# Shaping an antibody Fv against a core-binding domain

The target is a core-binding (CB) domain-containing protein from Gammaproteobacteria, possibly just one domain of it.

Target sequence: MIQHEKQYLEFIQKRGVGANDHVASSPDSYISYLRSVATLIGQEITPSLLKSEEDINNIVQKFTSQREPKTIRNYCSAMRRYVEFVLELKL

Starting Fv: VH: EVQLVQSGAEVKKPGSSVKVSCKASGYSLSEHGMHWVRQAPGQSLEWIGYIDPKHNELDYNQKFKNRATLTVDNPTNTAYMELSSLRSEDTAFYYCVNFQFANSYWGQGTLVTVSS VL: DIQLTQSPSTLSASVGDRVTITCRASESLKLLFLNFLTWFQQKPGKAPKLLMYAGSNLKSGVPSRFSGSGSGTEFTLTISSLQPDDFATYYCQQGYDDTDSFGQGTKVEVK

A model of the two together, with the target as the first chain:
Amino acid sequence: MIQHEKQYLEFIQKRGVGANDHVASSPDSYISYLRSVATLIGQEITPSLLKSEEDINNIVQKFTSQREPKTIRNYCSAMRRYVEFVLELKL
Amino acid sequence: EVQLVQSGAEVKKPGSSVKVSCKASGYSLSEHGMHWVRQAPGQSLEWIGYIDPKHNELDYNQKFKNRATLTVDNPTNTAYMELSSLRSEDTAFYYCVNFQFANSYWGQGTLVTVSS
Amino acid sequence: DIQLTQSPSTLSASVGDRVTITCRASESLKLLFLNFLTWFQQKPGKAPKLLMYAGSNLKSGVPSRFSGSGSGTEFTLTISSLQPDDFATYYCQQGYDDTDSFGQGTKVEVK
């Protein structure tokens, strides 16, 4: 589950994703990545959970030992966009 | 325990195709992807491609993009790599690989020999 | 696609030598605090073994004489005192972009 999911999707649709992030993914893929993170950590994705790059690093460390580098990269990219979204909308 | 078991060695003629299977146990291909890597005798490791059904990802080394086909059969938890239009330069050990961030699991390798 | 270039391609060394292998990436492999570079060891007739992950983290069970350093585009694998078991070929590998790649390998052989 992702708090503000629709607004987040609109944010990344407007801002775009793709080659500049070295990920050929759609905005819907970023939603799938965040849902996967939420499942892996057993917590909802919220502005209080993901407000800085340090938060991303702490979350990633909970599962890096058992996940693929490509998967980790993709999850990090989606989380980074969520942090940007939280900061820009002052949530 | 993650284990990857590949199909046996193949001898093929130039111009034909080969399909190597890789049965995974200890994890599900519906949740984690599979890489394919080859190595000609005495040569460097060469990445062929990656398939991840969960995230709809299918990526190929540009060198193989027109000849390699990666698929997964979820009911049998088996990955496949097919290489077409075989040439003698395709003689190699072919590996399926699950790359984890801090670990890797390799199949035993399948020797594909291409000769007339 | 990200190219990985290892140096040297071949290295002759004796037991007890300090060995240094370099891997250079054509683009940065760093995202946030993570470097998406892995080191493998391979002996003839065997599948590669993972030694180091994220550039500098030693895999559990790998001897402490192995160490990794570097960030972004340049990475180094060091063997502080080469042992007989360490004569092998070493590969760097990146999992950063959509297409993975390996360096061409560095063969460490008996002097």

The site is mostly helical. It includes the stretch from Glu53 to Thr64, a loop carrying Arg67 and Glu68, and the stretch from Pro69 to Arg80. Residues His22 to Ser25, in another loop, and a helical patch around Tyr33 complete it.

HC and LC mark the antibody's heavy and light chains, and residues with neither label belong to the target. Numbering is sequential along each chain. Every structure and binding effect described here is a computed prediction, not a measurement. Each mutant is built on the running best and compared with it, beginning with the starting Fv.

## Mutant 1

What do HC H55F and HC F101M do to binding?

Prediction: The pair is predicted to boost binding and is carried forward as the running best. In CDR-H2, HC Phe55 keeps the histidine's contacts with Tyr33 and Tyr75 and adds Ser32. In CDR-H3, HC Met101 keeps Thr64, trades Ile72 for Ser65 and Pro69, and forms a backbone hydrogen bond with Arg67. Flexible methionine may follow this surface better than a ring, though either mutation could supply the gain.

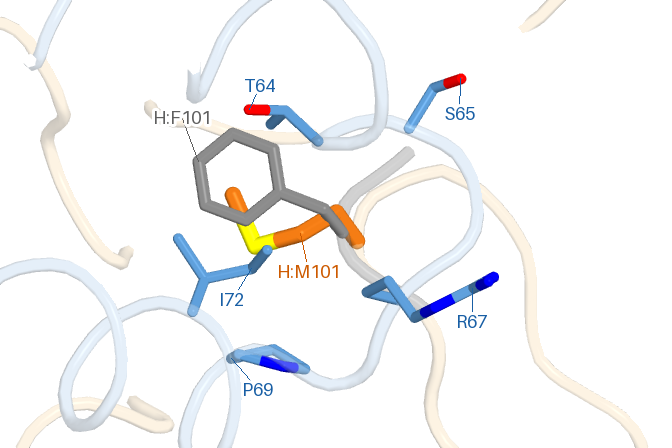
HC F101M beside Thr64, Ser65, Arg67 and Pro69, with the old side chain gray, the new one orange and target residues blue. The close-ups each come from a single predicted structure, whose polar contacts are dashed; the text goes by what most predictions agree on, which may be fewer bonds.

## Mutant 2

How does CDR-L1 respond to LC F33L and LC L34I?

Prediction: Predicted binding is essentially unchanged, so the running best stays. LC Leu33 retains Asn57 but lacks the ring's reach to Val60 and Gln61. LC Ile34 only grazes Thr64, where leucine rested. Both side chains remain hydrophobic, which may be enough here.

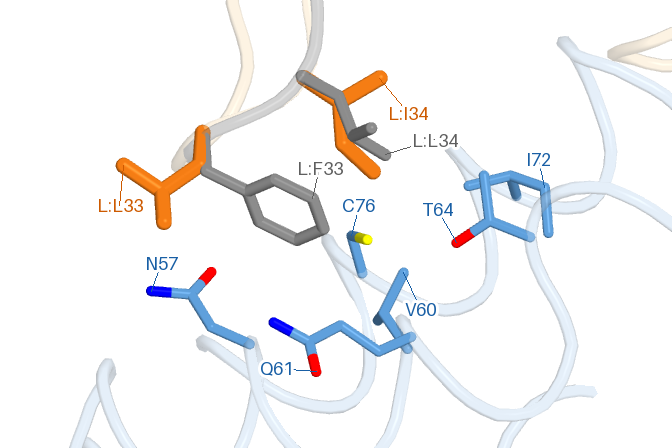
LC F33L and LC L34I with Asn57, Val60, Gln61 and Thr64.

## Mutant 3

What follows from HC H32Y together with LC F36L?

Prediction: The mutations are predicted to be tolerated, without a gain, and are not kept. HC Tyr32 in CDR-H1 hydrogen-bonds to Arg67, which histidine only brushed. LC Leu36 in CDR-L1 holds Pro69 but gives up Ile72 and Arg73. The effects may cancel, or both may be small.

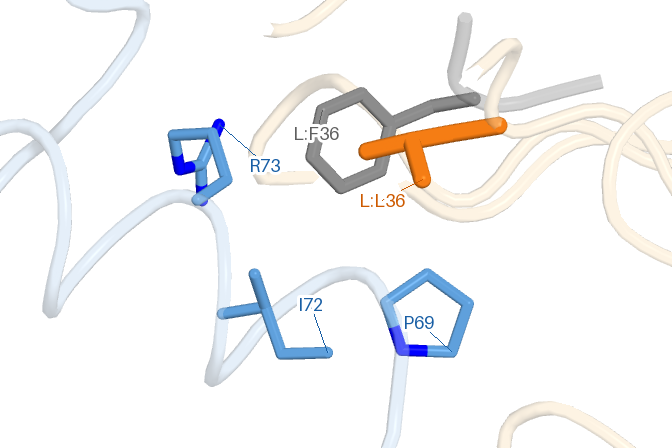
LC F36L with Pro69, Ile72 and Arg73.

## Mutant 4

Where do LC L34E and LC Y96S leave the design?

Prediction: It comes out behind in the prediction. LC Glu34 loses leucine's contact with Thr64 and finds no charged partner. In CDR-L3, LC Ser96 preserves the backbone hydrogen bond to Arg73, but tyrosine's packing against His22 and Arg73 disappears. Lost nonpolar surface at either position could explain the decline.

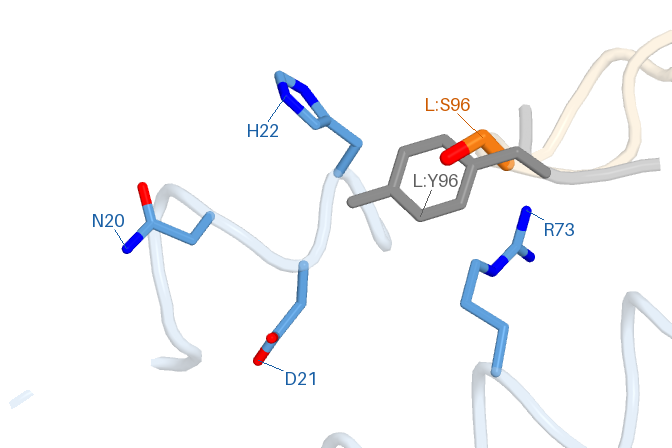
LC Y96S with His22 and Arg73.

## Mutant 5

What happens when HC E57L joins LC F33L?

Prediction: Expected affinity stays about level, and the running best stands. HC Leu57 in CDR-H2 cannot make glutamate's hydrogen bonds to Tyr33 and Asn74, and LC Leu33 again contacts only Asn57. Meanwhile, Lys70 switches its salt bridge from HC Asp59 to LC Asp100. The lost hydrogen bonds may be worth little because water competes for the same groups.

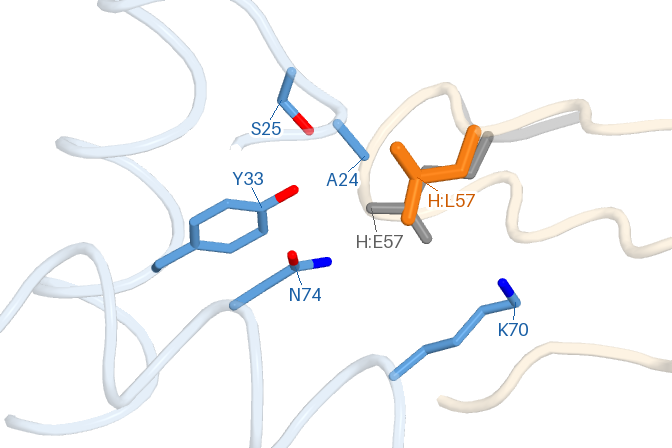
HC E57L with Ser25, Tyr33 and Asn74.

## Mutant 6

How do HC Y50F and LC E27D fare?

Prediction: They are predicted to be tolerated, but do not displace the running best. Lacking a hydroxyl, HC Phe50 in CDR-H2 loses the hydrogen bond to Glu68 while still lying against Lys70. The shorter LC Asp27 in CDR-L1 no longer reaches His22. Neither hydrogen bond appears essential.

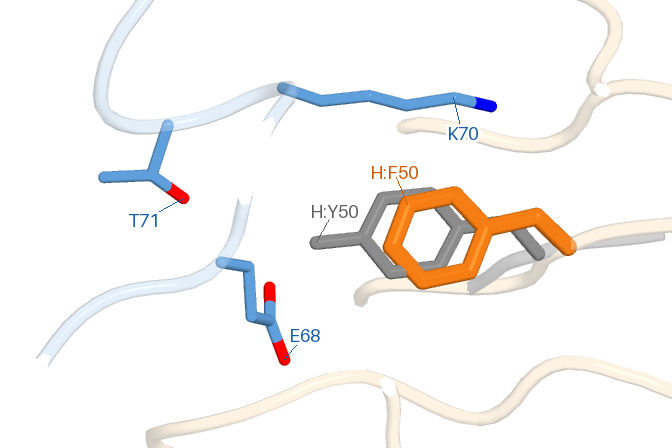
HC Y50F with Glu68, Lys70 and Thr71.

## Mutant 7

What is the effect of HC Y50P with LC F36D?

Prediction: The combination is predicted to be severely damaging. The complex cannot be modelled reliably, so there are no new contacts to interpret. On general grounds, proline may distort the strand that held HC Tyr50 by Glu68 and Lys70. Aspartate would put a charge where LC Phe36 met the nonpolar Pro69 and Ile72.

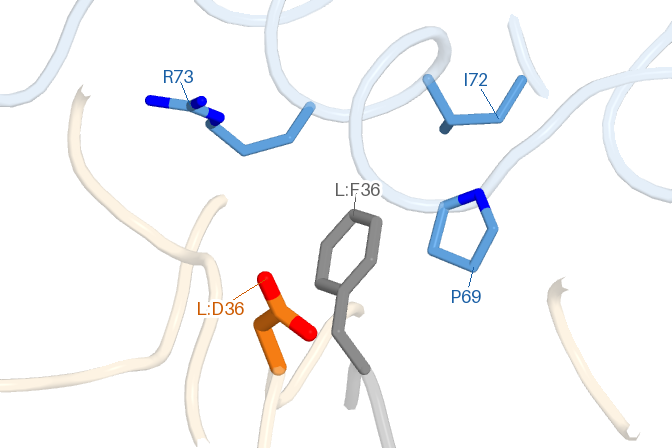
The site of LC F36D, with Pro69, Ile72 and Arg73.

## Mutant 8

How does binding respond to LC L32D and LC G95W?

Prediction: Predicted binding is sharply reduced. LC Leu32 in CDR-L1 lay against Glu53, Ile56 and Cys76; aspartate loses Cys76 and brings a negative charge close to Glu53. In CDR-L3, bulky LC Trp95 meets Pro69, which glycine hardly touched, while LC Phe36 loses that contact. Repulsion and crowding are both plausible causes.

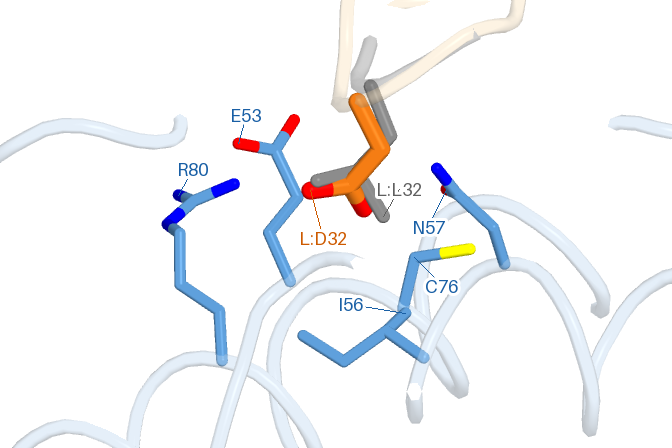
LC L32D with Glu53, Ile56, Cys76 and Arg80.

## Mutant 9

What about HC M101Q paired with LC L32K?

Prediction: This pair is expected to reduce affinity greatly. LC Lys32 forms a salt bridge with Glu53, but loses Cys76 and approaches the positive Arg80. HC Gln101 gives up Pro69 and the backbone bond to Arg67. Together with mutant 8, this suggests that a nonpolar patch flanked by opposite charges suits neither charge at LC position 32, although neither substitution is tested alone.

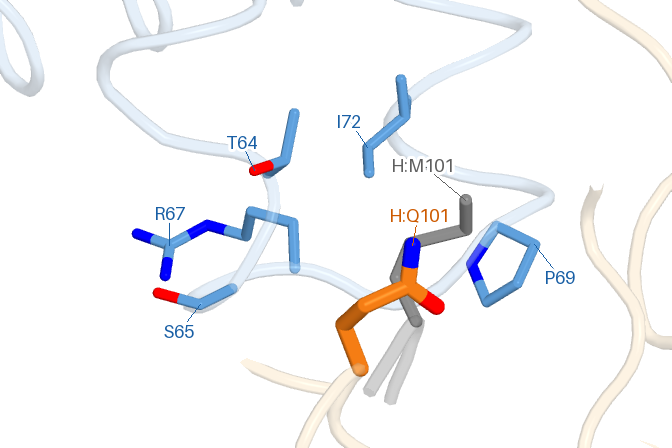
HC M101Q with Thr64, Ser65, Arg67 and Pro69.

## Mutant 10

What comes of LC L31N and LC D98S?

Prediction: They are predicted to diminish binding. In CDR-L1, LC Asn31 exchanges leucine's packing against Arg73 and Cys76 for a hydrogen bond to Arg80. In CDR-L3, LC Ser98 keeps the backbone bond to Lys70 but loses aspartate's salt bridge with Arg73 and hydrogen bond to the Ala24 backbone. Both withdraw from Arg73, a possible source of the cost.

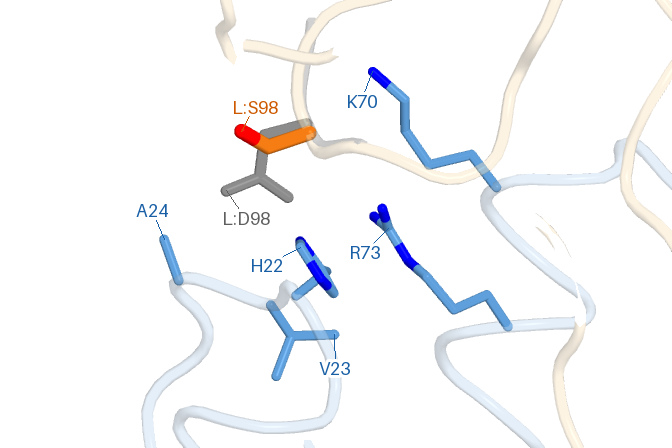
LC D98S with Ala24, Lys70 and Arg73.

## Mutant 11

How does a design with HC M101H and LC Y96Q compare?

Prediction: Predicted binding is reduced. The backbone hydrogen bonds to Arg67 and Arg73 survive, but HC His101 loses Pro69, and LC Gln96 lacks the ring's contacts with His22 and Arg73. As in mutant 4, backbone bonds seem unable to make up for lost side-chain packing.

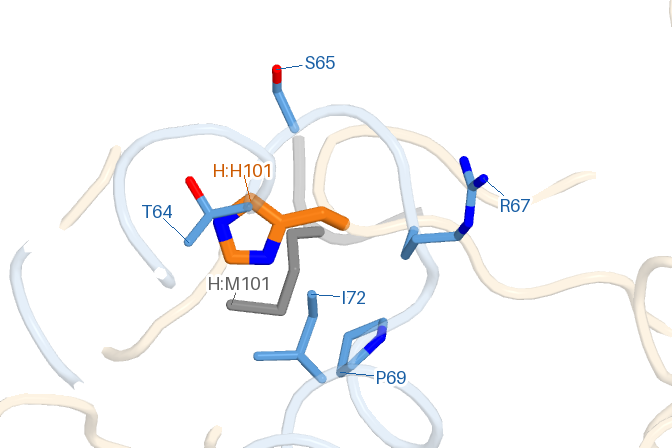
HC M101H with Thr64, Ser65, Arg67 and Pro69.

## Mutant 12

What do HC Y50S and LC L31W bring?

Prediction: The mutant comes out about even in the prediction and is not kept. HC Ser50 gives up Glu68 and hydrogen-bonds to Lys70 instead of packing against it. LC Trp31 retains Arg73 and Cys76 and extends to Ile56 and Arg80, while LC Leu32 loses Cys76. There seems to be room for a large ring here.

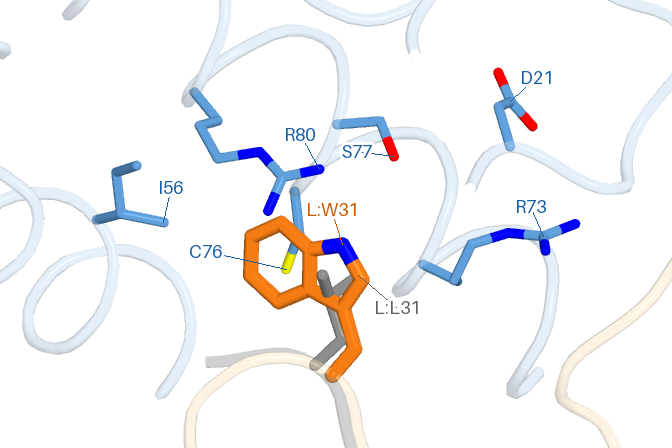
LC L31W with Ile56, Arg73, Cys76 and Arg80.

## Mutant 13

What results from HC F55V and LC Y96F?

Prediction: Predicted binding holds roughly steady, leaving the running best in place. LC Phe96 reproduces tyrosine's contacts with His22 and Arg73, so the hydroxyl looks dispensable. HC Val55 falls away from Ser32, Tyr33 and Tyr75, and HC Glu57 loses its hydrogen bonds. This patch may therefore contribute little.

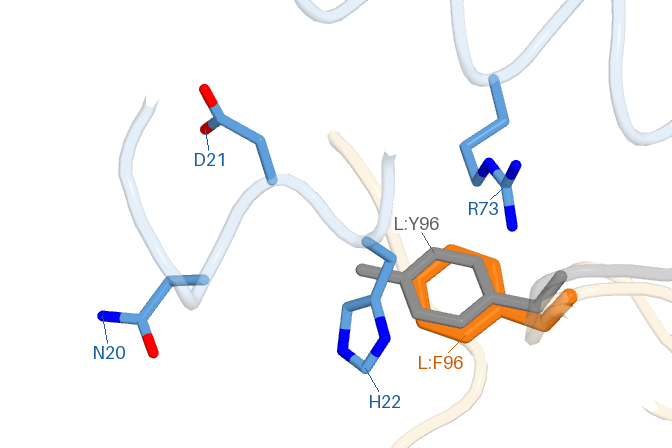
LC Y96F with His22 and Arg73.

## Mutant 14

What happens with LC F36L and LC G95S?

Prediction: The pair is predicted to be advantageous, and this mutant becomes the running best. LC Leu36 keeps only Arg73, while LC Ser95 settles against Pro69. Elsewhere, LC Leu32 gains Val60, LC Asp100 pairs with Lys70, and HC Phe55 makes a backbone hydrogen bond to Ser29, although HC Met101 loses Ser65 and Arg67. LC F36L brings no net gain in mutant 3, so serine may complement the smaller leucine, but neither mutation is isolated.

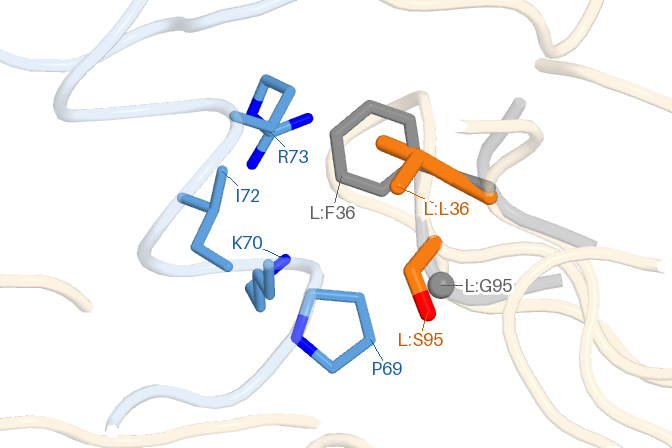
LC F36L and LC G95S with Pro69, Lys70, Ile72 and Arg73.

## Mutant 15

How do HC H32Y and HC P53T affect the design?

Prediction: They are expected to reduce affinity. HC Tyr32 rests against Arg67, as histidine does in the running best, and HC position 53 has no lasting target contact either way. LC Leu32 loses Val60, while HC Met101 regains its bond to Arg67. These contacts do not clearly explain the result; removing proline may loosen CDR-H2.

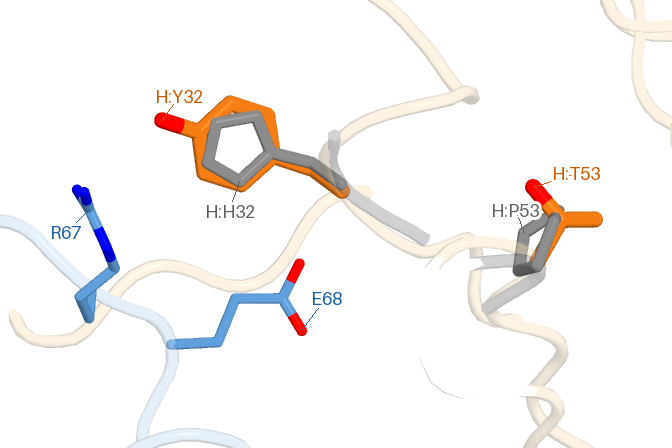
HC H32Y and HC P53T with Arg67 and Glu68.

## Mutant 16

Where do LC F33Y and LC S56N lead?

Prediction: Expected affinity is about the same, so neither is adopted. LC Tyr33 keeps Asn57 and Gln61 and swaps contact with Val60 for a hydrogen bond to Thr64, perhaps an even trade. LC position 56, in CDR-L2, makes no persistent contact as serine or asparagine.

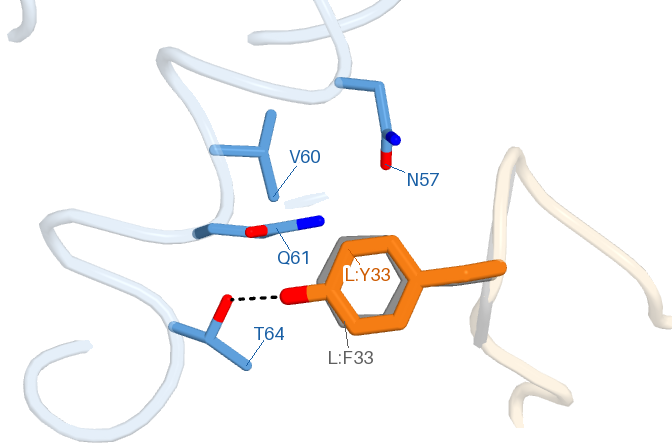
LC F33Y with Asn57, Val60, Gln61 and Thr64.

## What this target wants from a binder

The overall best is mutant 14, carrying HC H55F, HC F101M, LC F36L and LC G95S. It comes out far ahead of the starting Fv in the prediction, with moderate confidence in the modelled interface.

Final Fv: VH: EVQLVQSGAEVKKPGSSVKVSCKASGYSLSEHGMHWVRQAPGQSLEWIGYIDPKFNELDYNQKFKNRATLTVDNPTNTAYMELSSLRSEDTAFYYCVNFQMANSYWGQGTLVTVSS VL: DIQLTQSPSTLSASVGDRVTITCRASESLKLLFLNLLTWFQQKPGKAPKLLMYAGSNLKSGVPSRFSGSGSGTEFTLTISSLQPDDFATYYCQQSYDDTDSFGQGTKVEVK

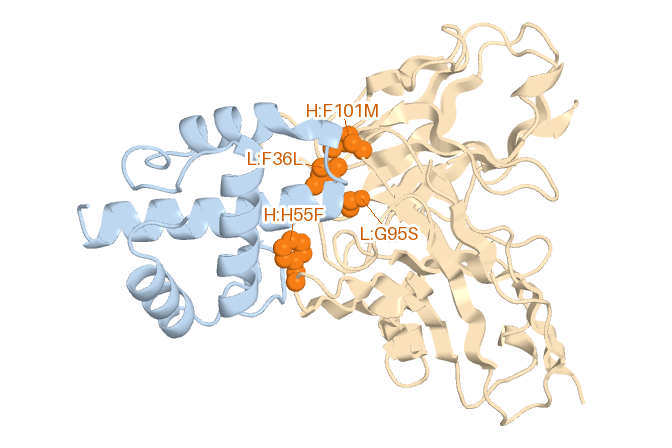
The final complex, with the target pale blue, the Fv pale orange and side chains that differ from the start as orange spheres.

Because the mutations come in pairs, preferences at single positions are inferences. The predictions favor hydrophobic side chains at LC positions 31 and 32, against the surface around Ile56 and Cys76. They also favor an aromatic ring at LC position 96 beside His22, and LC Asp98 facing Arg73. Around Pro69 and Arg73, the preferred combination is HC Met101, a small LC Ser95 and a nonpolar LC Leu36.

There is more latitude at LC positions 27 and 33 and HC positions 55 and 57, and HC position 50 accepts phenylalanine or serine. The predictions disfavor designs with charges at LC positions 32, 34 or 36, tryptophan at LC position 95, or polar replacements for LC Leu31, HC Met101 and the ring of LC Tyr96. They also argue for caution about adding proline at HC position 50 or removing it from HC position 53.